Student: One residue stands out at this site: a tyrosine on a loop, beside a surface built mostly of helices. It belongs to the target, an anti-anti-sigma factor from an unclassified Streptomyces, possibly just one domain of it.

The target sequence is: MALTGDLDYDTCEDLLDRVRRALREHEGTEHLRLDCRELETVDSMGLSTLLQIHRTAGQDGIGFHLDNIGPALRRLLELTGTYEHLHATQKPTAAADTQGR

The starting design, an 82-residue minibinder, is: SKKKESEEEKISNLIEFLLDILELLEKKYENSEDKKVQKYIQILKKIAKDNSKNNEEIIKLIIRGLDKLIDIIFKILKKKKK

In silico complex, binder last:
């Protein structure tokens, strides 16, 4: 799903609702992809919102991905140490056991 | 029973994620020579952990404080990469 405009306190609930709706309507989805190409600004509430979405997807075993991260968002993720957290996937139990056999 | 518990739960959940950001920053910069970063983190953590005033104004205060803290960190790191 594509993100557009600002992600902040005033827009975060709309994004959360869109994500929850998408996950309900596409049951069996293995990946949630947020396209950041047209995303403008992200403040600390916006970052918190991404963390919430990541946790929600992880609870359902859904992979979380930020695609087309712009330089401003990348800097925010790197400065806060959240880039690694948001890209830390739950270990797929079966895949981890079979690792290329 | 309380009729506003669902809104209070939303506010508490938002504050928990803001605390998660603060804890990630605390860990990442625990060895920083610039003590200003750690001091701001502790102030914001105290505000976020004060359960007596979990409301929208507290959330906005934490958000503004976090944004300022991130700007301070950016300026510090920019200075170190000369």
């Amino acid at each position: 799903m594509a993100l557009t405009g600002d992600l902040d306190y005033d827009t975060c609930e709309d994004l959360l609702d869109r994500v929850r709706r998408a996950l309900r309507e596409h049951e069996g989805t293995e990946h949630l992809r947020l396209d950041c190409r047209e995303l403008e600004t992200v403040d600390s509430m916006g970052l918190s919102t991404l963390l919430q979405i990541h946790r929600t997807a992880g609870q359902d075993g859904i992979g979380f991905h930020l695609d087309n991260i712009g330089p401003a968002l990348r800097r925010l993720l790197e400065l806060t140490g959240t880039y690694e957290h948001l890209h830390a996937t739950q270990k797929p139990t079966a895949a981890a056991d079979t690792q290329g056999r | 029973s309380k009729k506003k518990e669902s809104e209070e739960e939303k506010i508490s959940n938002l504050i928990e994620f803001l605390l998660d950001i603060l804890e990630l920053l605390e860990k990442k910069y625990e060895n920083s020579e610039d003590k200003k970063v750690q001091k701001y983190i502790q102030i914001l953590k105290k505000i976020a952990k004060d359960n007596s005033k979990n409301n929208e104004e507290i959330i906005k205060l934490i958000i503004r404080g976090l944004d300022k803290l991130i700007d301070i960190i950016f300026k510090i790191l920019k200075k170190k990469k000369k």

How are candidates judged?

Tutor: Every structure and every verdict on binding is computed, not measured. Each candidate is compared with the incumbent, the best design so far. At the start, the binder's helix 1 lies along the target's M45, L51, R55 and T80, while helix 3 meets the target's loop tyrosine, Y9, along with S44 and L79.

Student: What happens with L to M at position 66 and D to Q at position 67?

Tutor: Both original residues touch the target's S44: L66 packs against it, and D67 hydrogen-bonds to it despite lying near the target's like-charged D43. The predicted effect is strongly negative. No reliable pose emerges, so there are no new contacts to read. Disrupting those hydrogen bonds may be responsible, but the mutations cannot be separated.

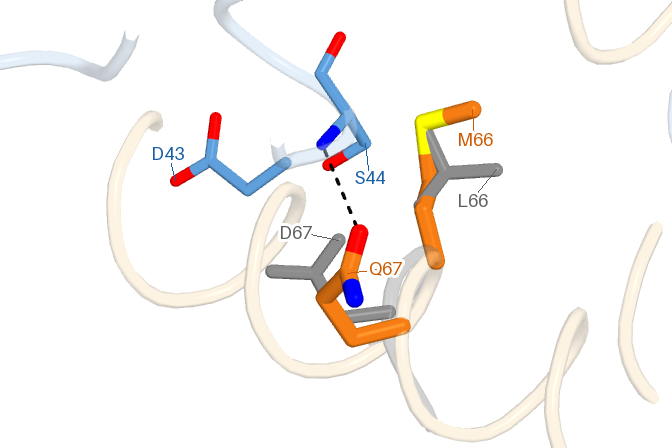
L to M at position 66 and D to Q at position 67 near the target's D43 and S44, with old side chains gray, new ones orange and target residues blue. The close-ups each come from a single predicted structure, whose polar contacts are dashed; the text counts only contacts that most of the models share.

Student: And L to K at position 14?

Tutor: The leucine rests against the target's M45. This mutation is favored by the calculation and joins the incumbent. The lysine still touches M45, reaches the target's Y9 and forms a salt bridge with its E13. Lysine probably suits this spot because its carbon chain can pack while its tip pairs with an acid. Elsewhere, the binder's E16 gains a salt bridge to the target's R55, though the binder's E56 loses its hydrogen bond to Y9.

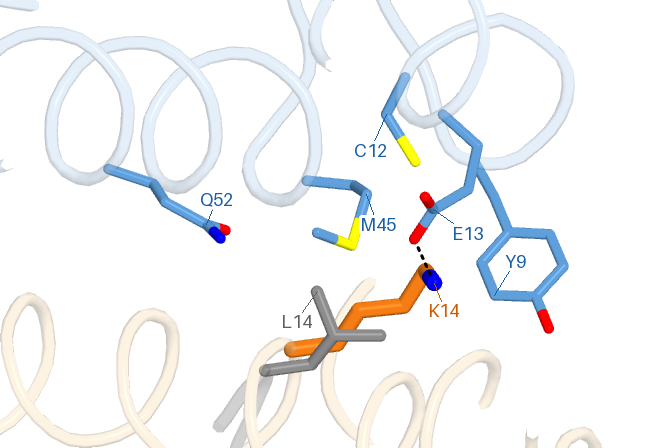
L to K at position 14, with the target's Y9, E13 and M45.

Student: What about E to D at position 5 with F to I at position 17?

Tutor: In the incumbent, E5 forms a salt bridge with the target's R20, and F17 lies across the target's S48, L51, Q52 and R55. The pair is predicted to destabilize the complex. D5 finds no lasting partner, while I17 keeps the ring's neighbors. A shorter acid may fall short of the arginine, and isoleucine may cover the patch less fully; either could explain it.

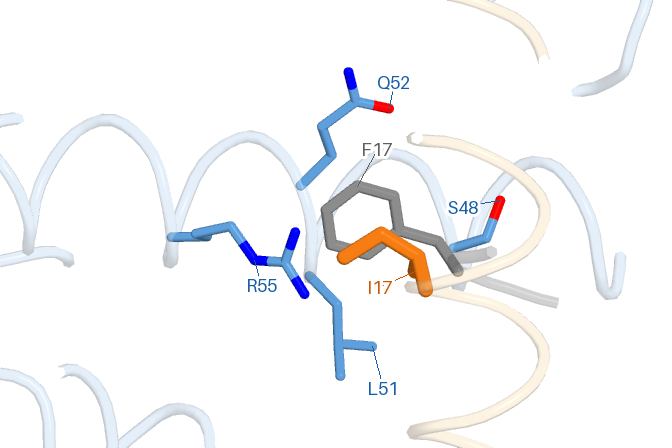
F to I at position 17, with the target's S48, L51, Q52 and R55.

Student: How does L to F at position 24 fare?

Tutor: The leucine only grazes the target's T80 and T82. Here the predicted effect is positive, and F24 is carried forward. The ring settles against the target's L51, T82 and H85, although the binder's I21 loses touch with L51. The larger, flat side chain seems to fill space that leucine leaves open.

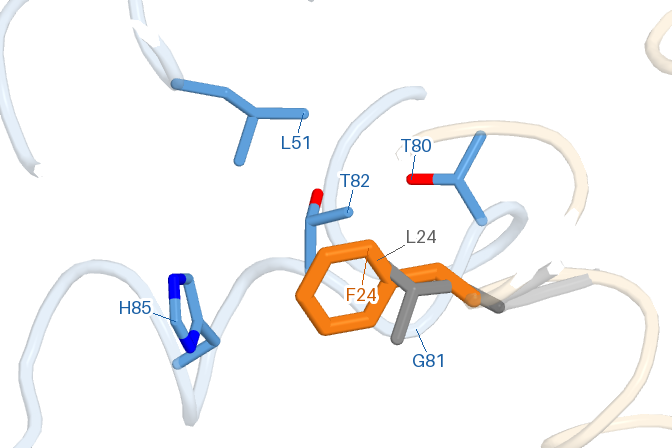
L to F at position 24, with the target's L51, T80, T82 and H85.

Student: And K to A at position 3?

Tutor: This loop lysine has no lasting contact with the target. The predicted effect is neutral, so the incumbent stands. Alanine makes no steady contact either, which suggests the position is outside the interface.

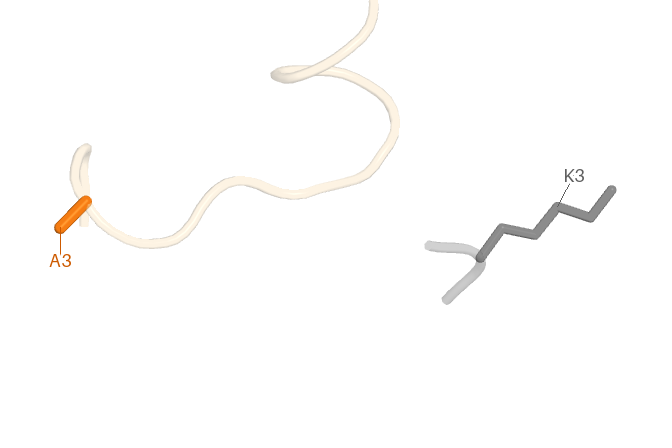
K to A at position 3, with the old binder laid onto the new pose and no target residue close enough to draw.

Student: What does F to W at position 24 do?

Tutor: The phenylalanine sits against the target's L51, T82 and H85. Tryptophan is heavily disfavored by the calculation. It touches G81, T82 and H85 but not L51. Further along the helix, the binder's F17 loses the target's L51 and R55, and the binder's E16 loses its salt bridge. The double ring is probably too bulky and shifts helix 1.

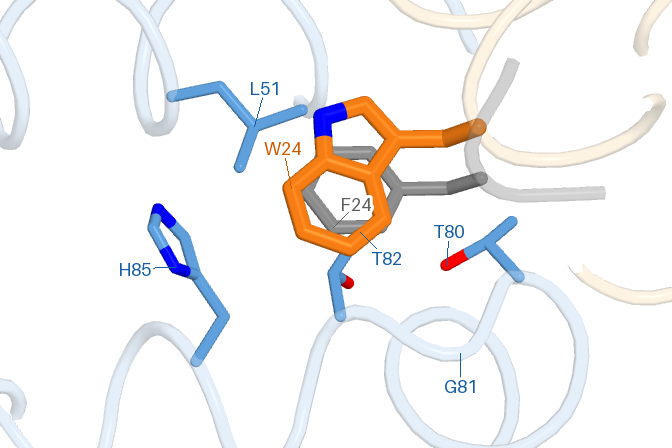
F to W at position 24, with the target's L51, G81, T82 and H85.

Student: What about F to L at position 74?

Tutor: That ring leans on the target's R75 and L79. The calculation has no real preference, and F74 stays. Leucine touches the same residues, so an aromatic ring appears unnecessary here.

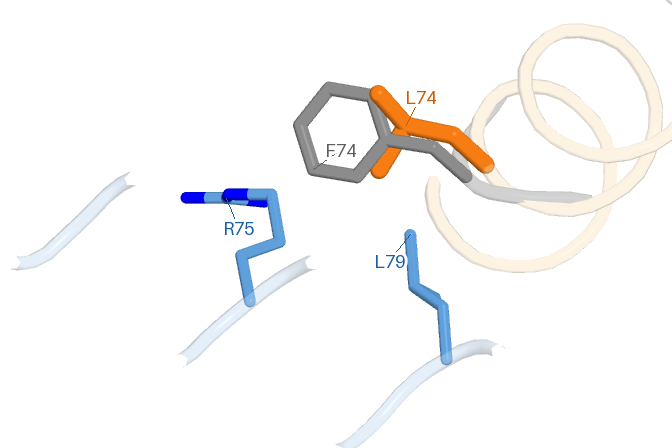
F to L at position 74, with the target's R75 and L79.

Student: Suppose we take F to V at position 17 with I to A at position 59?

Tutor: F17 covers the target's S48, L51, Q52 and R55, and I59 packs against its Y9. Together the mutations are predicted to destabilize the complex severely. Valine retains only S48 and Q52, and alanine hardly reaches Y9. Removing nonpolar surface from both helices is the likely cause, though each mutation's share is unknown.

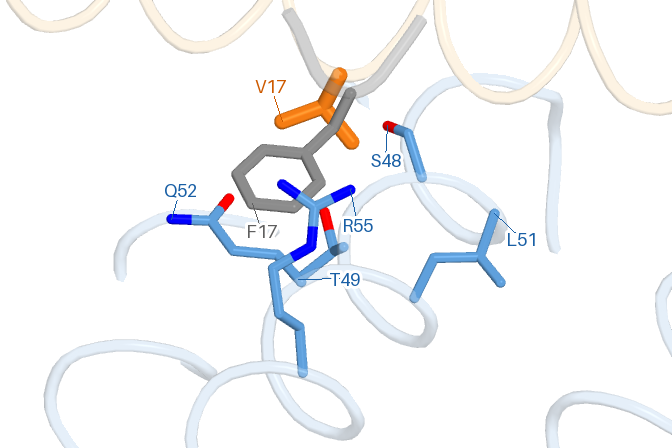
F to V at position 17, with the target's S48, L51, Q52 and R55.

Student: And L to F at position 25?

Tutor: The leucine contacts the target's T80. The predicted effect is large and negative. The new ring still meets T80, but the binder's F17 moves from the target's L51 and R55 toward its L16 and M45, and the binder's E16 loses its salt bridge. A rigid ring here may push helix 1 out of place.

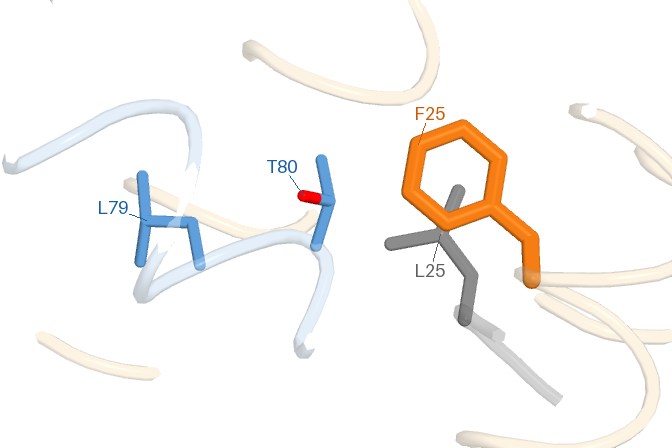
L to F at position 25, with the target's L79 and T80.

Student: How about L to Y at position 66?

Tutor: L66 lies against the target's S44. This candidate is disfavored by the calculation. Tyrosine also touches S44, but the binder's neighboring D67 loses hydrogen bonds to that serine and its backbone. The bulkier residue may crowd this polar contact, and new packing from the binder's I73 and L77 on the target's L79 apparently cannot compensate.

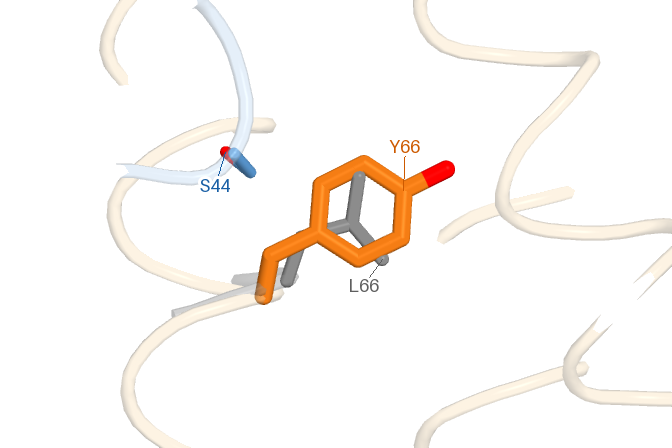
L to Y at position 66, with the target's S44.

Student: What comes of F to K at position 74?

Tutor: The phenylalanine touches the target's R75 and L79. Predicted stability is essentially unchanged, and so is the incumbent. Lysine keeps L79 but not R75, suggesting that contact with this arginine contributes little.

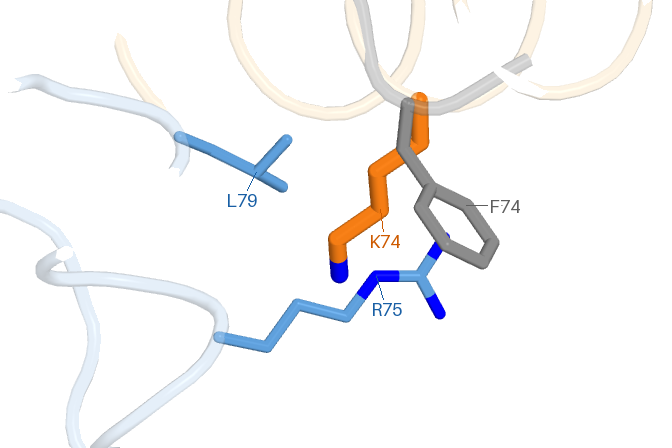
F to K at position 74, with the target's R75 and L79.

Student: And F to L at position 24 with F to M at position 74?

Tutor: F24 meets the target's L51, T82 and H85, and F74 meets its R75 and L79. The predicted effect is negative. M74 keeps its partners, whereas L24 holds only T82 and H85. Position 24 is the likelier cause, since phenylalanine already outranks leucine there in a single mutation, and position 74 tolerates other substitutions.

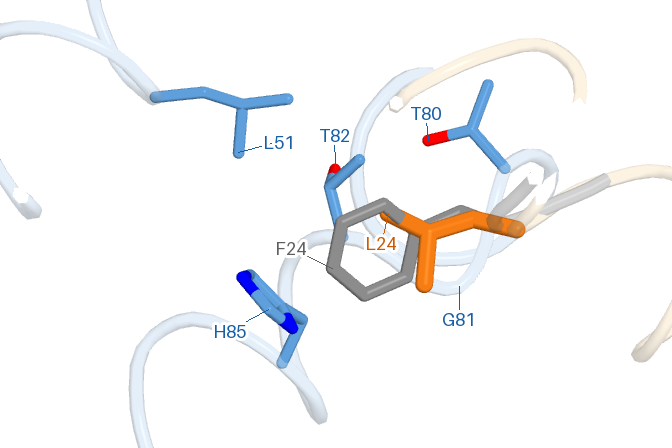
F to L at position 24, with the target's L51, T82 and H85.

Student: What about K to F at position 2 with L to M at position 25?

Tutor: K2 has no steady partner, and L25 rests on the target's T80. The pair is predicted to stabilize the complex, and both mutations enter the incumbent. F2 just brushes the target's R20 and R24, while M25 stays on T80. The binder's E5 forms a salt bridge with R20, though it also nears the target's like-charged E13, and the binder's I21 regains the target's L51. Flexible methionine may fit where a ring does not, but neither mutation can be credited alone.

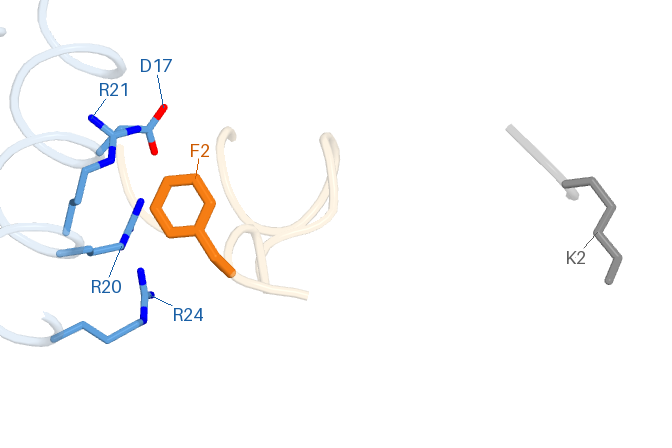
K to F at position 2 near the target's R20 and R24, with the old binder laid onto the new pose.

Student: How do K to H at position 28 and I to F at position 58 fare?

Tutor: K28 packs against the target's L79 and G81, while I58 has no lasting target contact. The calculation neither favors nor disfavors the pair, so it is not kept. Histidine retains G81 and exchanges the L79 contact for a hydrogen bond to the backbone of the target's E78, perhaps an even trade. F58 finds no steady partner.

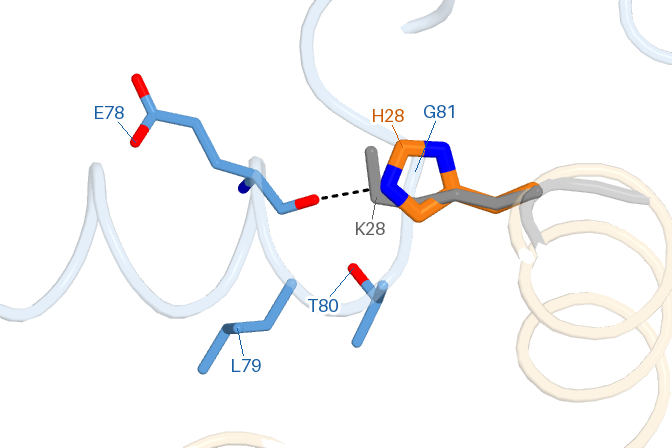
K to H at position 28, with the target's E78, L79 and G81.

Student: And N to K at position 13?

Tutor: The asparagine skims the target's Q52. The predicted effect is negligible, and N13 remains. Lysine makes the same glancing contact, so its charge seems to have little to engage.

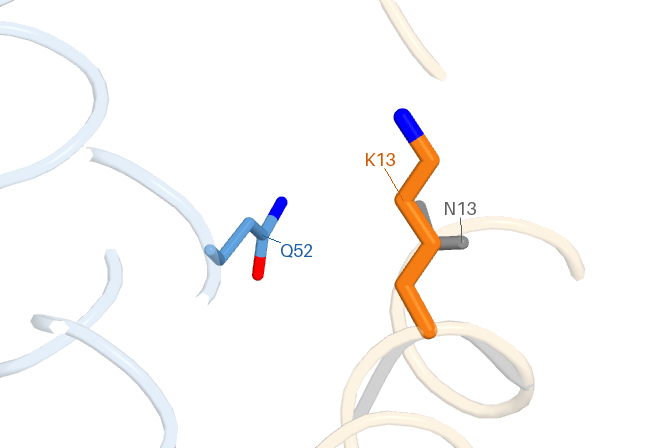
N to K at position 13, with the target's Q52.

Student: What does K to H at position 28 do by itself?

Tutor: The incumbent's lysine lies against the target's L79 and G81. The candidate comes out about level in the calculation, leaving K28 in place. Histidine again touches G81 and hydrogen-bonds to the backbone of the target's E78. This supports the idea of an even trade, with no hidden offset from position 58.

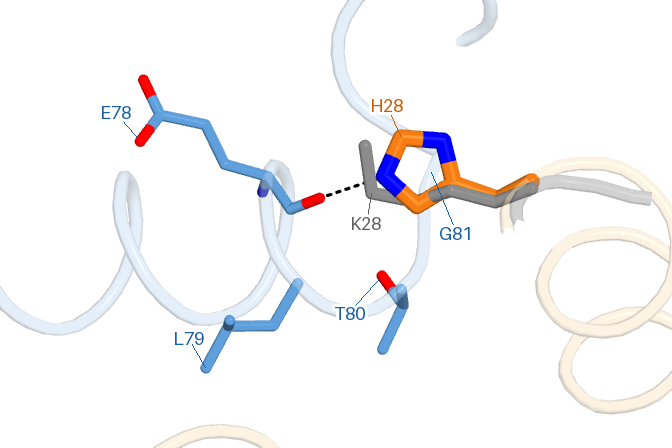
K to H at position 28 alone, with the target's E78, L79 and G81.

Student: Which design is best overall?

Tutor: The one carrying K to F at position 2, L to K at position 14, L to F at position 24 and L to M at position 25. It is strongly favored over the start, and its interface is predicted with confidence.

Its sequence is: SFKKESEEEKISNKIEFLLDILEFMEKKYENSEDKKVQKYIQILKKIAKDNSKNNEEIIKLIIRGLDKLIDIIFKILKKKKK

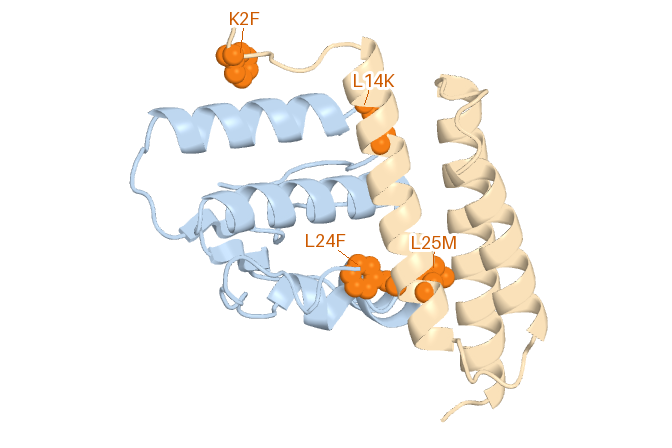
The whole final complex, with the target pale blue, the binder pale orange and side chains that differ from the start as orange spheres.

Student: So what does this target want from a binder?

Tutor: On helix 1, the predictions favor lysine at position 14, where it can both pack on the target's M45 and pair with its E13. They favor phenylalanine at 24, against the target's T82 and H85, with leucine apparently too small and tryptophan too large. Position 25 suits a nonaromatic hydrophobic residue against the target's T80. The favored designs also keep F17 and I21 over the target's S48 and L51, with E16 and D20 paired to its R55.

On helix 3, they keep I59 and I63 against the target's Y9, I70 against its L76 and T80, and L66 beside D67, which hydrogen-bonds to the target's S44. Binder positions 3, 13, 28 and 74 tolerate the substitutions tried alone. The predictions argue against extra bulk at 66, a ring at 25 and, less certainly because those mutations come in pairs, smaller side chains at 17.